# Side-chain edits in a minibinder against BolA-like protein 3

## The starting design and its interface

The starting design was a 75-residue minibinder modelled against BolA-like protein 3, with its fourth strand lying alongside a strand of the target. All structures and effects reported here came from a structural model and, although plausible, have not been verified by measurement.

Target sequence: MSWVIRLLRKSGILLLSRTRNFASGTDGEIKITQILKEKFPLASSVKVVDISGGCGAMYEIHIESEEFKEKKIVQQHQMINQALENEIKDMHGLRIFTSVPKR

Starting design: MSIEVGNYRAYFDALELPIPAKDGSWFELYAYAKRDGSDEEIPGGSIVMKFKSRAEALRAAERMAREFLLRLVAQ

The strands paired through backbone hydrogen bonds from binder Ser46 to target Ile96 and from binder Val48 to target Leu94. Nearby, binder Glu28, Tyr30, Pro43 and Ser46 met the target helix bearing Ile73, Val74, His77 and Asn81. Binder Ile19 and Trp26 rested against target Ile88, with Trp26 also reaching target His92. The target's N-terminal segment, chiefly Trp3 and Leu7, lay against binder Ile47, Met49 and Phe51 on strand 4 and Arg63, Met64 and Glu67 on the helix.

Each round was compared with the working design, meaning the best design up to that point. All edits refer to binder positions.

## The binder helix and the loop before strand 4

Round 1 made the helix edit R71M, and predicted affinity was essentially unchanged. Arg71 had only grazed target Met1, and methionine found no lasting partner. Binder Glu67 gained a contact with target Ser2, while binder Ile47 lost one with target Trp3. The starting design remained the working design.

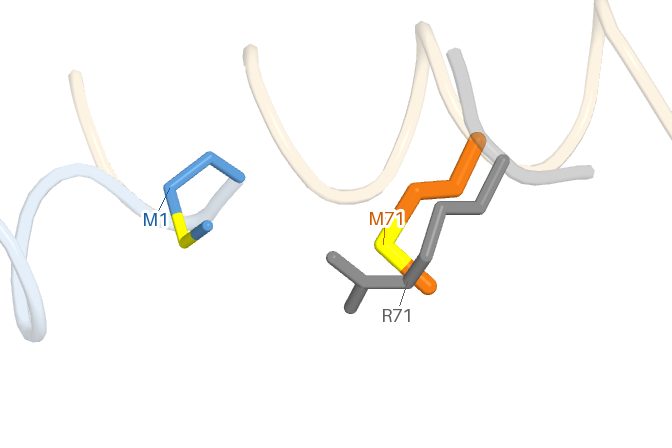
R71M near target Met1, with the old side chain in gray, the new one in orange and the target residue in blue. Here and below, any dashes link polar atoms that lie close in one sampled model; the text counts only contacts that most of the models share.

In round 2, the loop edit P43H was predicted to stabilize the complex greatly. Histidine lay against target Ile73 as proline had, while binder Ile47, Met64 and Glu67 lost their packing against target Trp3. These contacts did not explain the gain, although removing proline's rigid ring may have let the loop settle more favorably. His43 was carried forward.

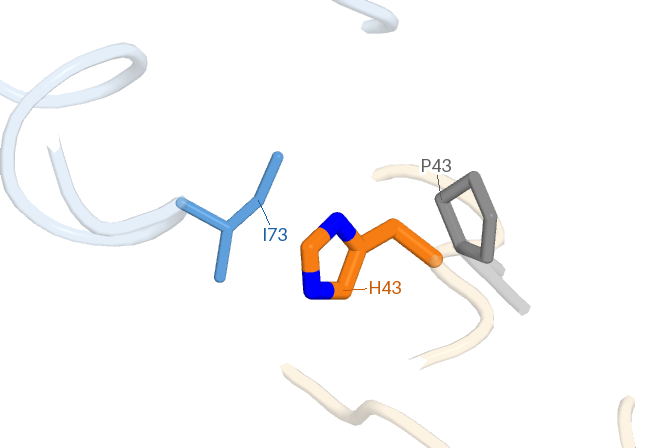
P43H beside target Ile73.

## Around target Ile88, Leu94 and Trp3

Round 3 introduced the loop edit I19R, and predicted affinity decreased sharply. Ile19 had nestled against target Glu85, Ile88 and Lys89, whereas arginine only brushed the first two. Binder Trp26 lost target Lys89, and binder Glu28 lost its hydrogen bond to target Asn81. Binder Met49 gained target Met58, but binder Arg63 came near the like charge of target Arg6. Despite its charged residues, the patch around target Ile88 probably suited a compact nonpolar partner. Ile19 was retained.

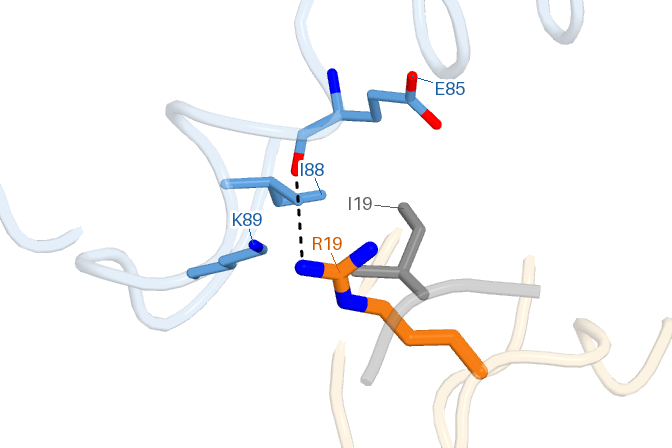
I19R with target Glu85, Ile88 and Lys89.

V48I, on strand 4, underperformed in silico in round 4. Isoleucine preserved valine's backbone bond to target Leu94 and added packing against target Asn81, Leu94 and Ile96, but the hydrogen bond from binder Glu28 to Asn81 disappeared. The extra methyl group may have crowded that polar pair, costing more than the added contact returned. Val48 stayed.

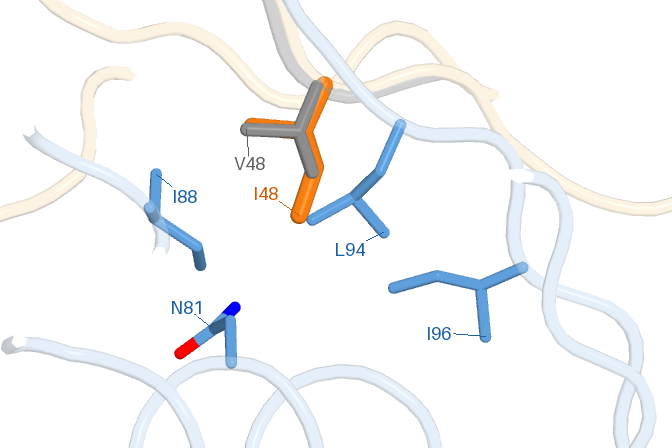
V48I among target Asn81, Ile88, Leu94 and Ile96.

Round 5 tested R63K in the helix, with no appreciable effect on predicted affinity. Arg63 had no persistent partner in the working design, while lysine leaned against target Trp3. The edit conserved the positive charge, and the new contact apparently added little, so it was not adopted.

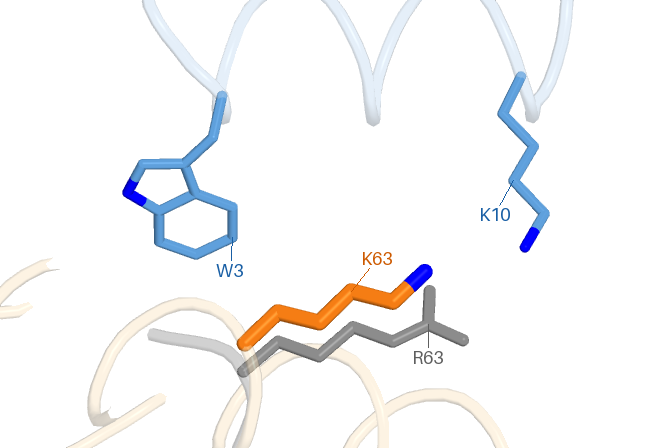
R63K with target Trp3 and Lys10.

Round 6 combined I19M/W26M/A60M, which was predicted to destabilize the complex severely. No reliable pose emerged. Previously, Ile19 and the strand 3 residue Trp26 had together covered target Glu85, Ile88, Lys89 and His92, while Ala60 on the helix had no regular contact. Flexible methionines may have been poor substitutes for a branched side chain and a broad ring, but no single edit could be blamed. All three were dropped.

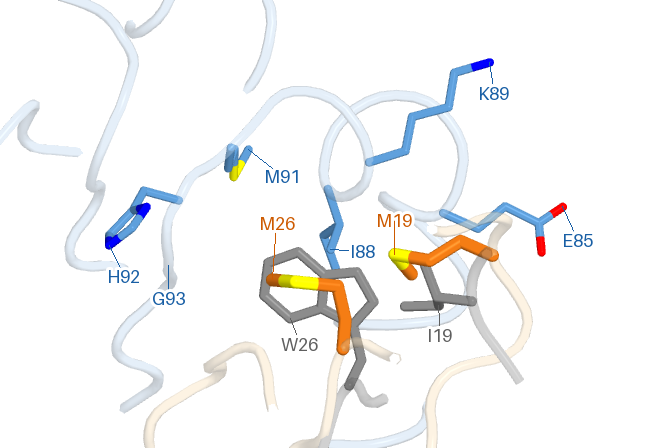
I19M/W26M with target Glu85, Ile88, Lys89 and His92.

## The paired strand and its neighboring loops

With V48W in round 7, predicted affinity decreased steeply. Valine had bonded through its backbone to target Leu94, but the tryptophan variant could not be placed on the target with confidence. Together with V48I, this suggested that the site had little room for anything larger than valine, which was kept.

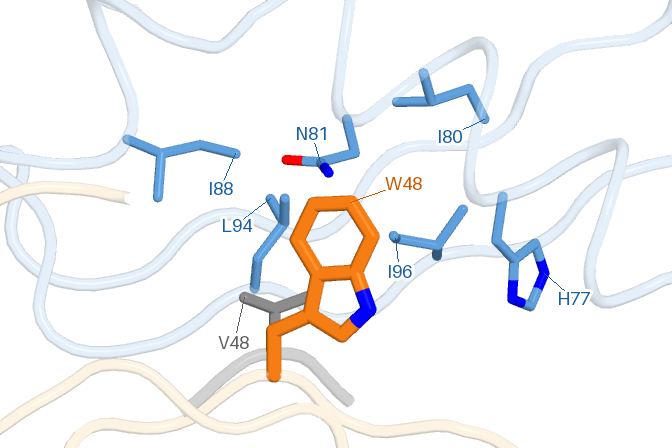
V48W with target His77, Ile80, Asn81, Ile88, Leu94 and Ile96.

Round 8 applied H43I/G45L/A60L and underperformed in silico by a wide margin. Position 43 lost its contact with target Ile73, which binder Glu41 now touched. Gly45 had skimmed target His77, Ile96 and Phe97, whereas Leu45 pressed against Phe97. Binder Leu60 also reached target Trp3, and binder Ser46 added packing against target Ile96. More hydrophobic contact was therefore not sufficient. A disturbed loop was a possible cause, but the edits were not separated, and none was kept.

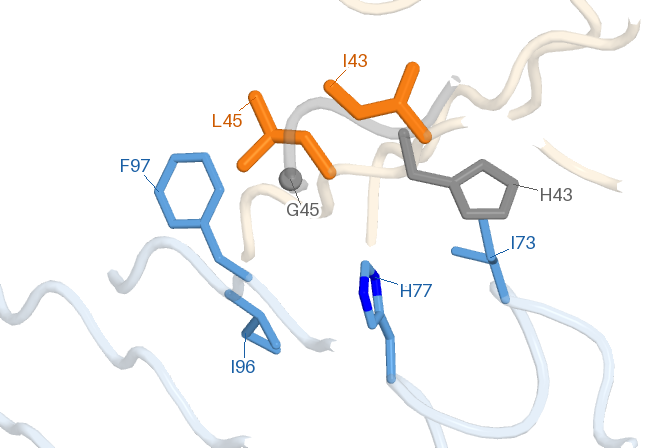
H43I/G45L with target Ile73, His77, Ile96 and Phe97.

The loop edit L17F, in round 9, was expected to reduce affinity substantially. Leu17 had made only glancing contact with target Gln78 and Asn81, yet the phenylalanine variant had no dependable pose. A rigid aromatic ring may have been hard to accommodate beside the target helix. Leu17 remained.

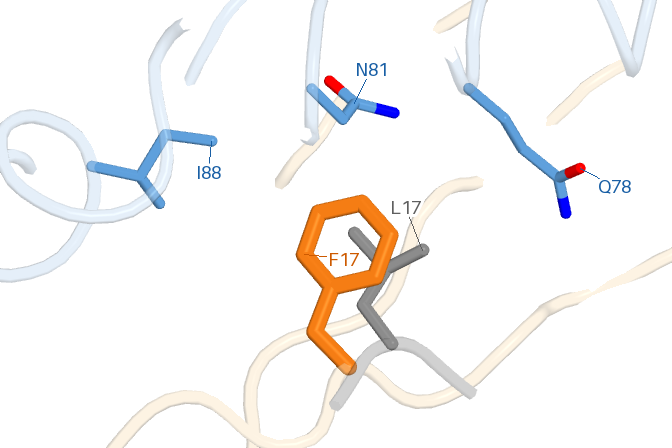
L17F near target Gln78, Asn81 and Ile88.

## The target helix around His77 and Gln78

Round 10 brought together E28M/G45P/L69A, and predicted affinity increased. On strand 3, Glu28 had hydrogen bonded to target His77 and Asn81, whereas Met28 lay against His77 and Gln78. Pro45 turned glycine's light touch into packing against target Phe97, and binder Leu15 gained target Gln78. Helix position 69 engaged the target neither before nor after.

Methionine may have avoided the cost of partly burying a charge, and proline may have stiffened the loop, but their contributions were not isolated. All three edits entered the working design.

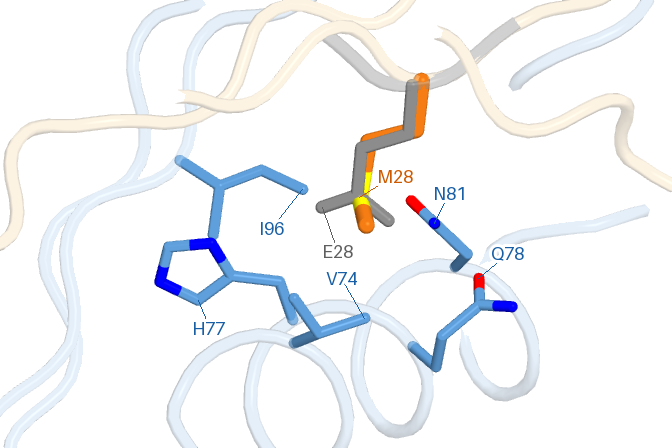
E28M with target Val74, His77, Gln78, Asn81 and Ile96.

Round 11 repeated L17F in this new background, where it was again predicted to destabilize the complex strongly. Phenylalanine exchanged leucine's faint contacts with target Gln78 and Asn81 for packing against target Ile88, and binder Leu15 lost Gln78. The similar result in two backgrounds suggested that the ring fitted poorly even when it found a hydrophobic partner. The edit was discarded.

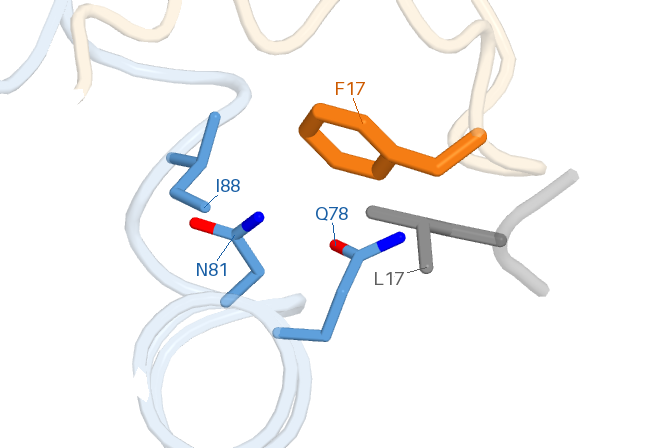
L17F with target Gln78, Asn81 and Ile88.

## Positions outside the contact surface

In round 12, R59A left predicted affinity about where it was. Neither arginine nor alanine at this helix position engaged the target consistently, which probably explained why the long, charged side chain was dispensable. The working design kept Arg59.

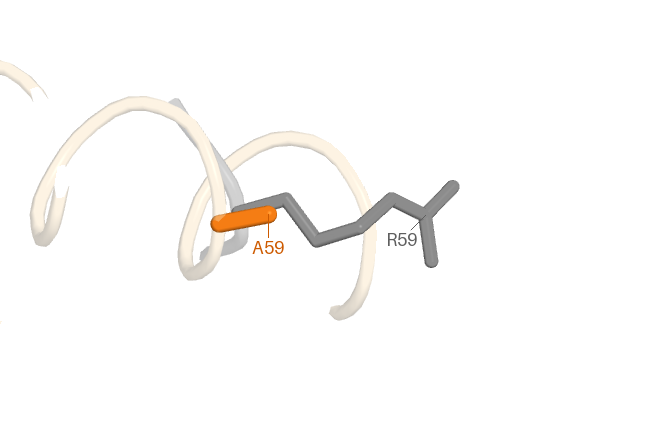
R59A, with no target residue close enough to be drawn.

V73I, near the end of the binder helix, outperformed the working design in silico in round 13. Neither side chain made sustained contact with the target, so the interface offered no explanation. Isoleucine generally suits helices better than valine and may have supported the binder's own fold. The edit was carried forward.

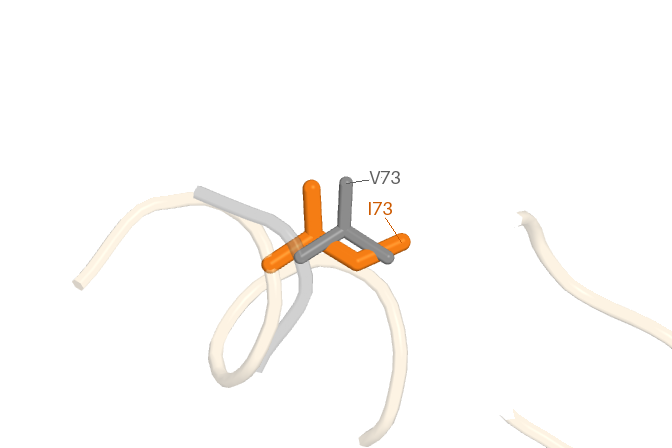
V73I, with the old binder laid onto the new pose and no target residue near enough to be drawn.

Round 14 made the loop edit G24M, which was about neutral in silico. Glycine had no stable contact with the target, and the much longer methionine formed none either. The added side chain apparently had nothing to grip, and Gly24 was retained.

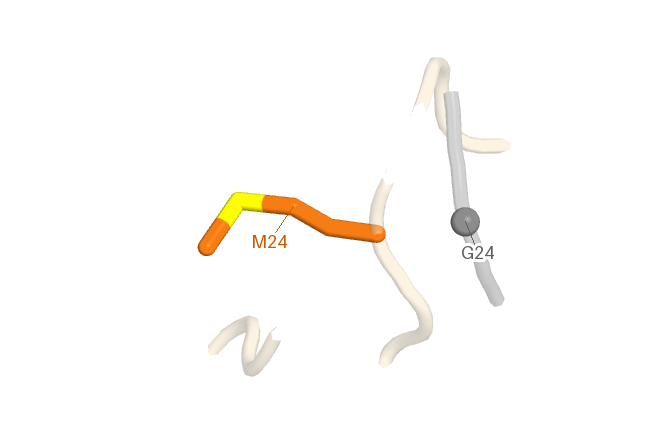
G24M, with no target residue within drawing range.

## The center of the interface and its surroundings

In round 15, S46N on strand 4 was expected to reduce affinity greatly. Like serine, asparagine hydrogen bonded to and rested against target His77, and it kept the backbone bond to target Ile96. However, the binder shifted on the target, and binder Ile19 lost target Lys89. The larger amide probably preserved the local bonds only by displacing the rest of the interface. Ser46 stayed.

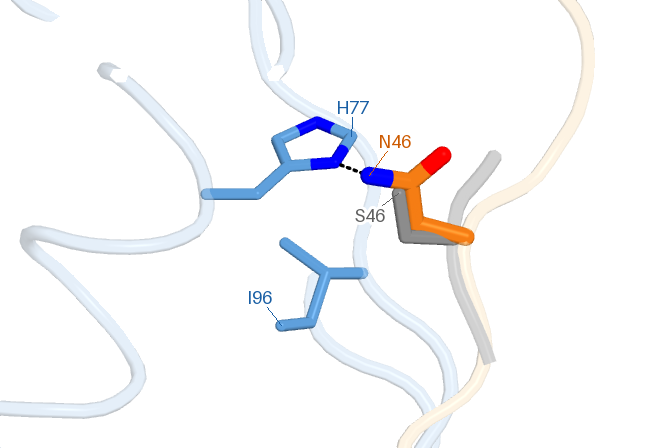
S46N beside target His77 and Ile96.

Round 16 tried S46L, and predicted affinity fell far below that of the working design. No trustworthy pose was obtained. Leucine is bulkier than serine and cannot make its side-chain hydrogen bond to target His77. Since the polar asparagine had also fared badly, size seemed the likelier shared cause. Serine was again retained.

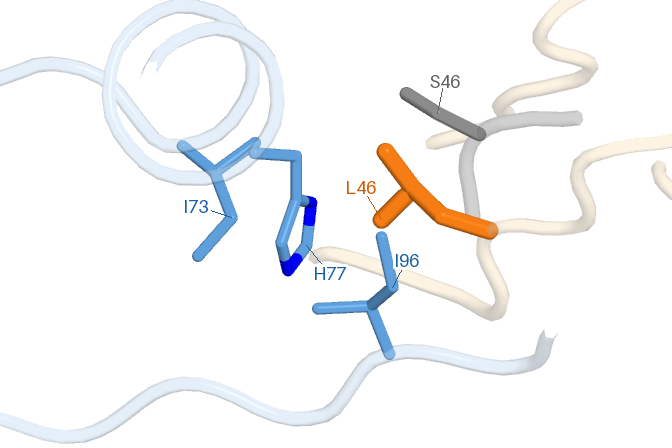
S46L with target Ile73, His77 and Ile96.

L15E, on strand 2, performed on a par with the working design in silico in round 17. Leu15 by then touched target Val74 and Gln78 only lightly. Glutamate formed a hydrogen bond to Gln78, and binder Pro45 gained target Arg95. A bond at the rim competes with water, which may explain the lack of benefit. The edit was not adopted.

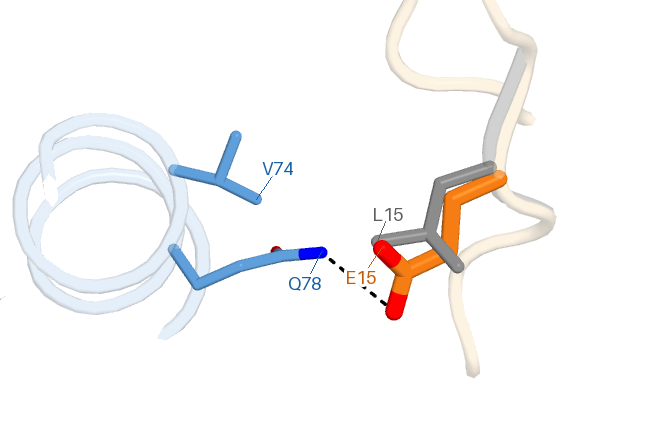
L15E near target Val74 and Gln78.

Round 18 combined E4R/G24M/L70E, with little change in the predicted stability of the complex. These positions, on strand 1, a loop and the helix respectively, lacked lasting target contacts before and after. Reversing one charge and adding another thus appeared tolerable away from the interface, at least in this combination. None of the edits was kept.

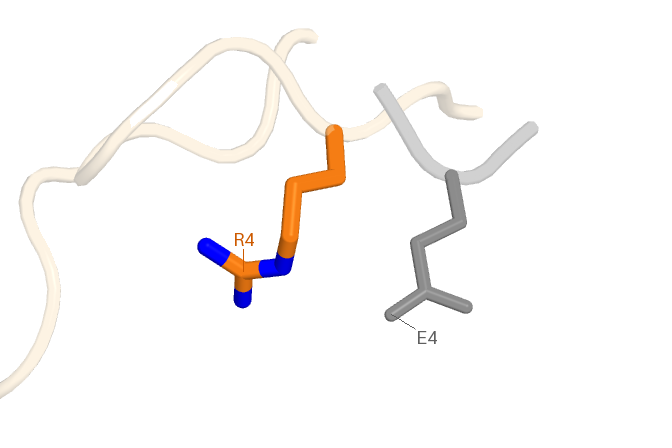
E4R, with no target residue close enough to be shown.

M28G, in round 19, was predicted to destabilize the complex markedly. Removing the side chain eliminated the packing against target His77 and Gln78. The binder moved, and its Tyr30 came against His77. Methionine had probably filled space that held the pose in place, and glycine may also have weakened strand 3. Met28 was retained.

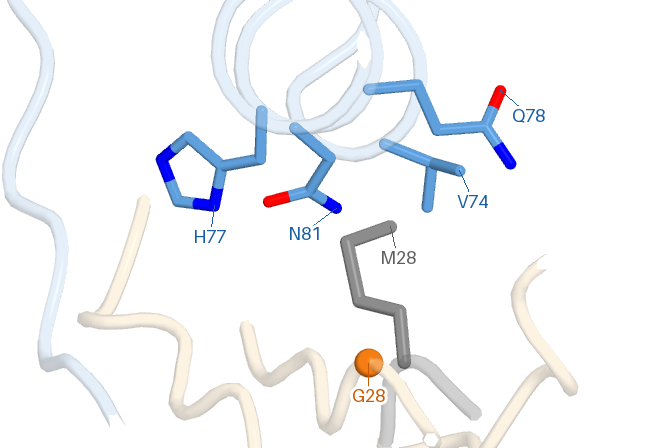
M28G with target Val74, His77, Gln78 and Asn81.

## The final design and what the target favors

The best design overall carried E28M/P43H/G45P/L69A/V73I. It far outperformed the starting design in silico, and its interface was predicted with confidence.

Final design: MSIEVGNYRAYFDALELPIPAKDGSWFMLYAYAKRDGSDEEIHGPSIVMKFKSRAEALRAAERMAREFALRLIAQ

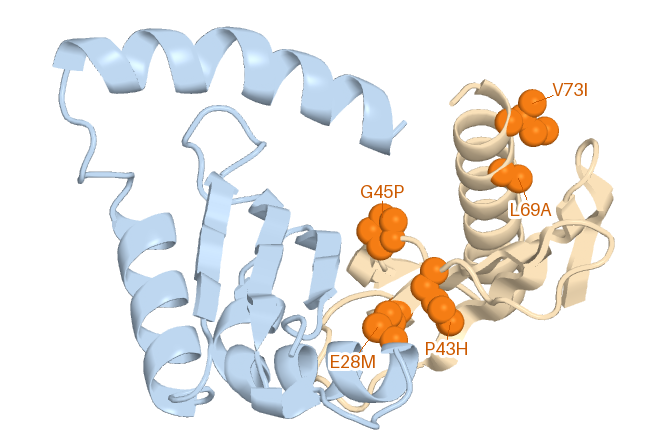
The whole final complex, with the target in pale blue, the binder in pale orange and the side chains that differ from the start as orange spheres.

The predictions favored a binder strand paired with target Leu94 and Ile96 and carrying closely fitted side chains. This meant a small serine at binder position 46 bonding to target His77, isoleucine at 47 against target Arg95, and nothing larger than valine at 48. On one side, the branched Ile19 and aromatic Trp26 of the binder covered the patch around target Ile88. On the other, binder Tyr30 met target Val74, and histidine was strongly preferred to proline at binder position 43, beside target Ile73. Binder Met28 against target His77 and Gln78, and binder Pro45 against target Phe97, were favored as part of a combined change.

The predictions argued against added bulk at binder positions 46 and 48, phenylalanine at 17, arginine at 19 and glycine at 28. Contacts with target Trp3 appeared dispensable, and edits confined to positions outside the interface were neutral, apart from V73I. Overall, predicted affinity seemed to depend more on preserving the fit around the paired strands than on adding contacts.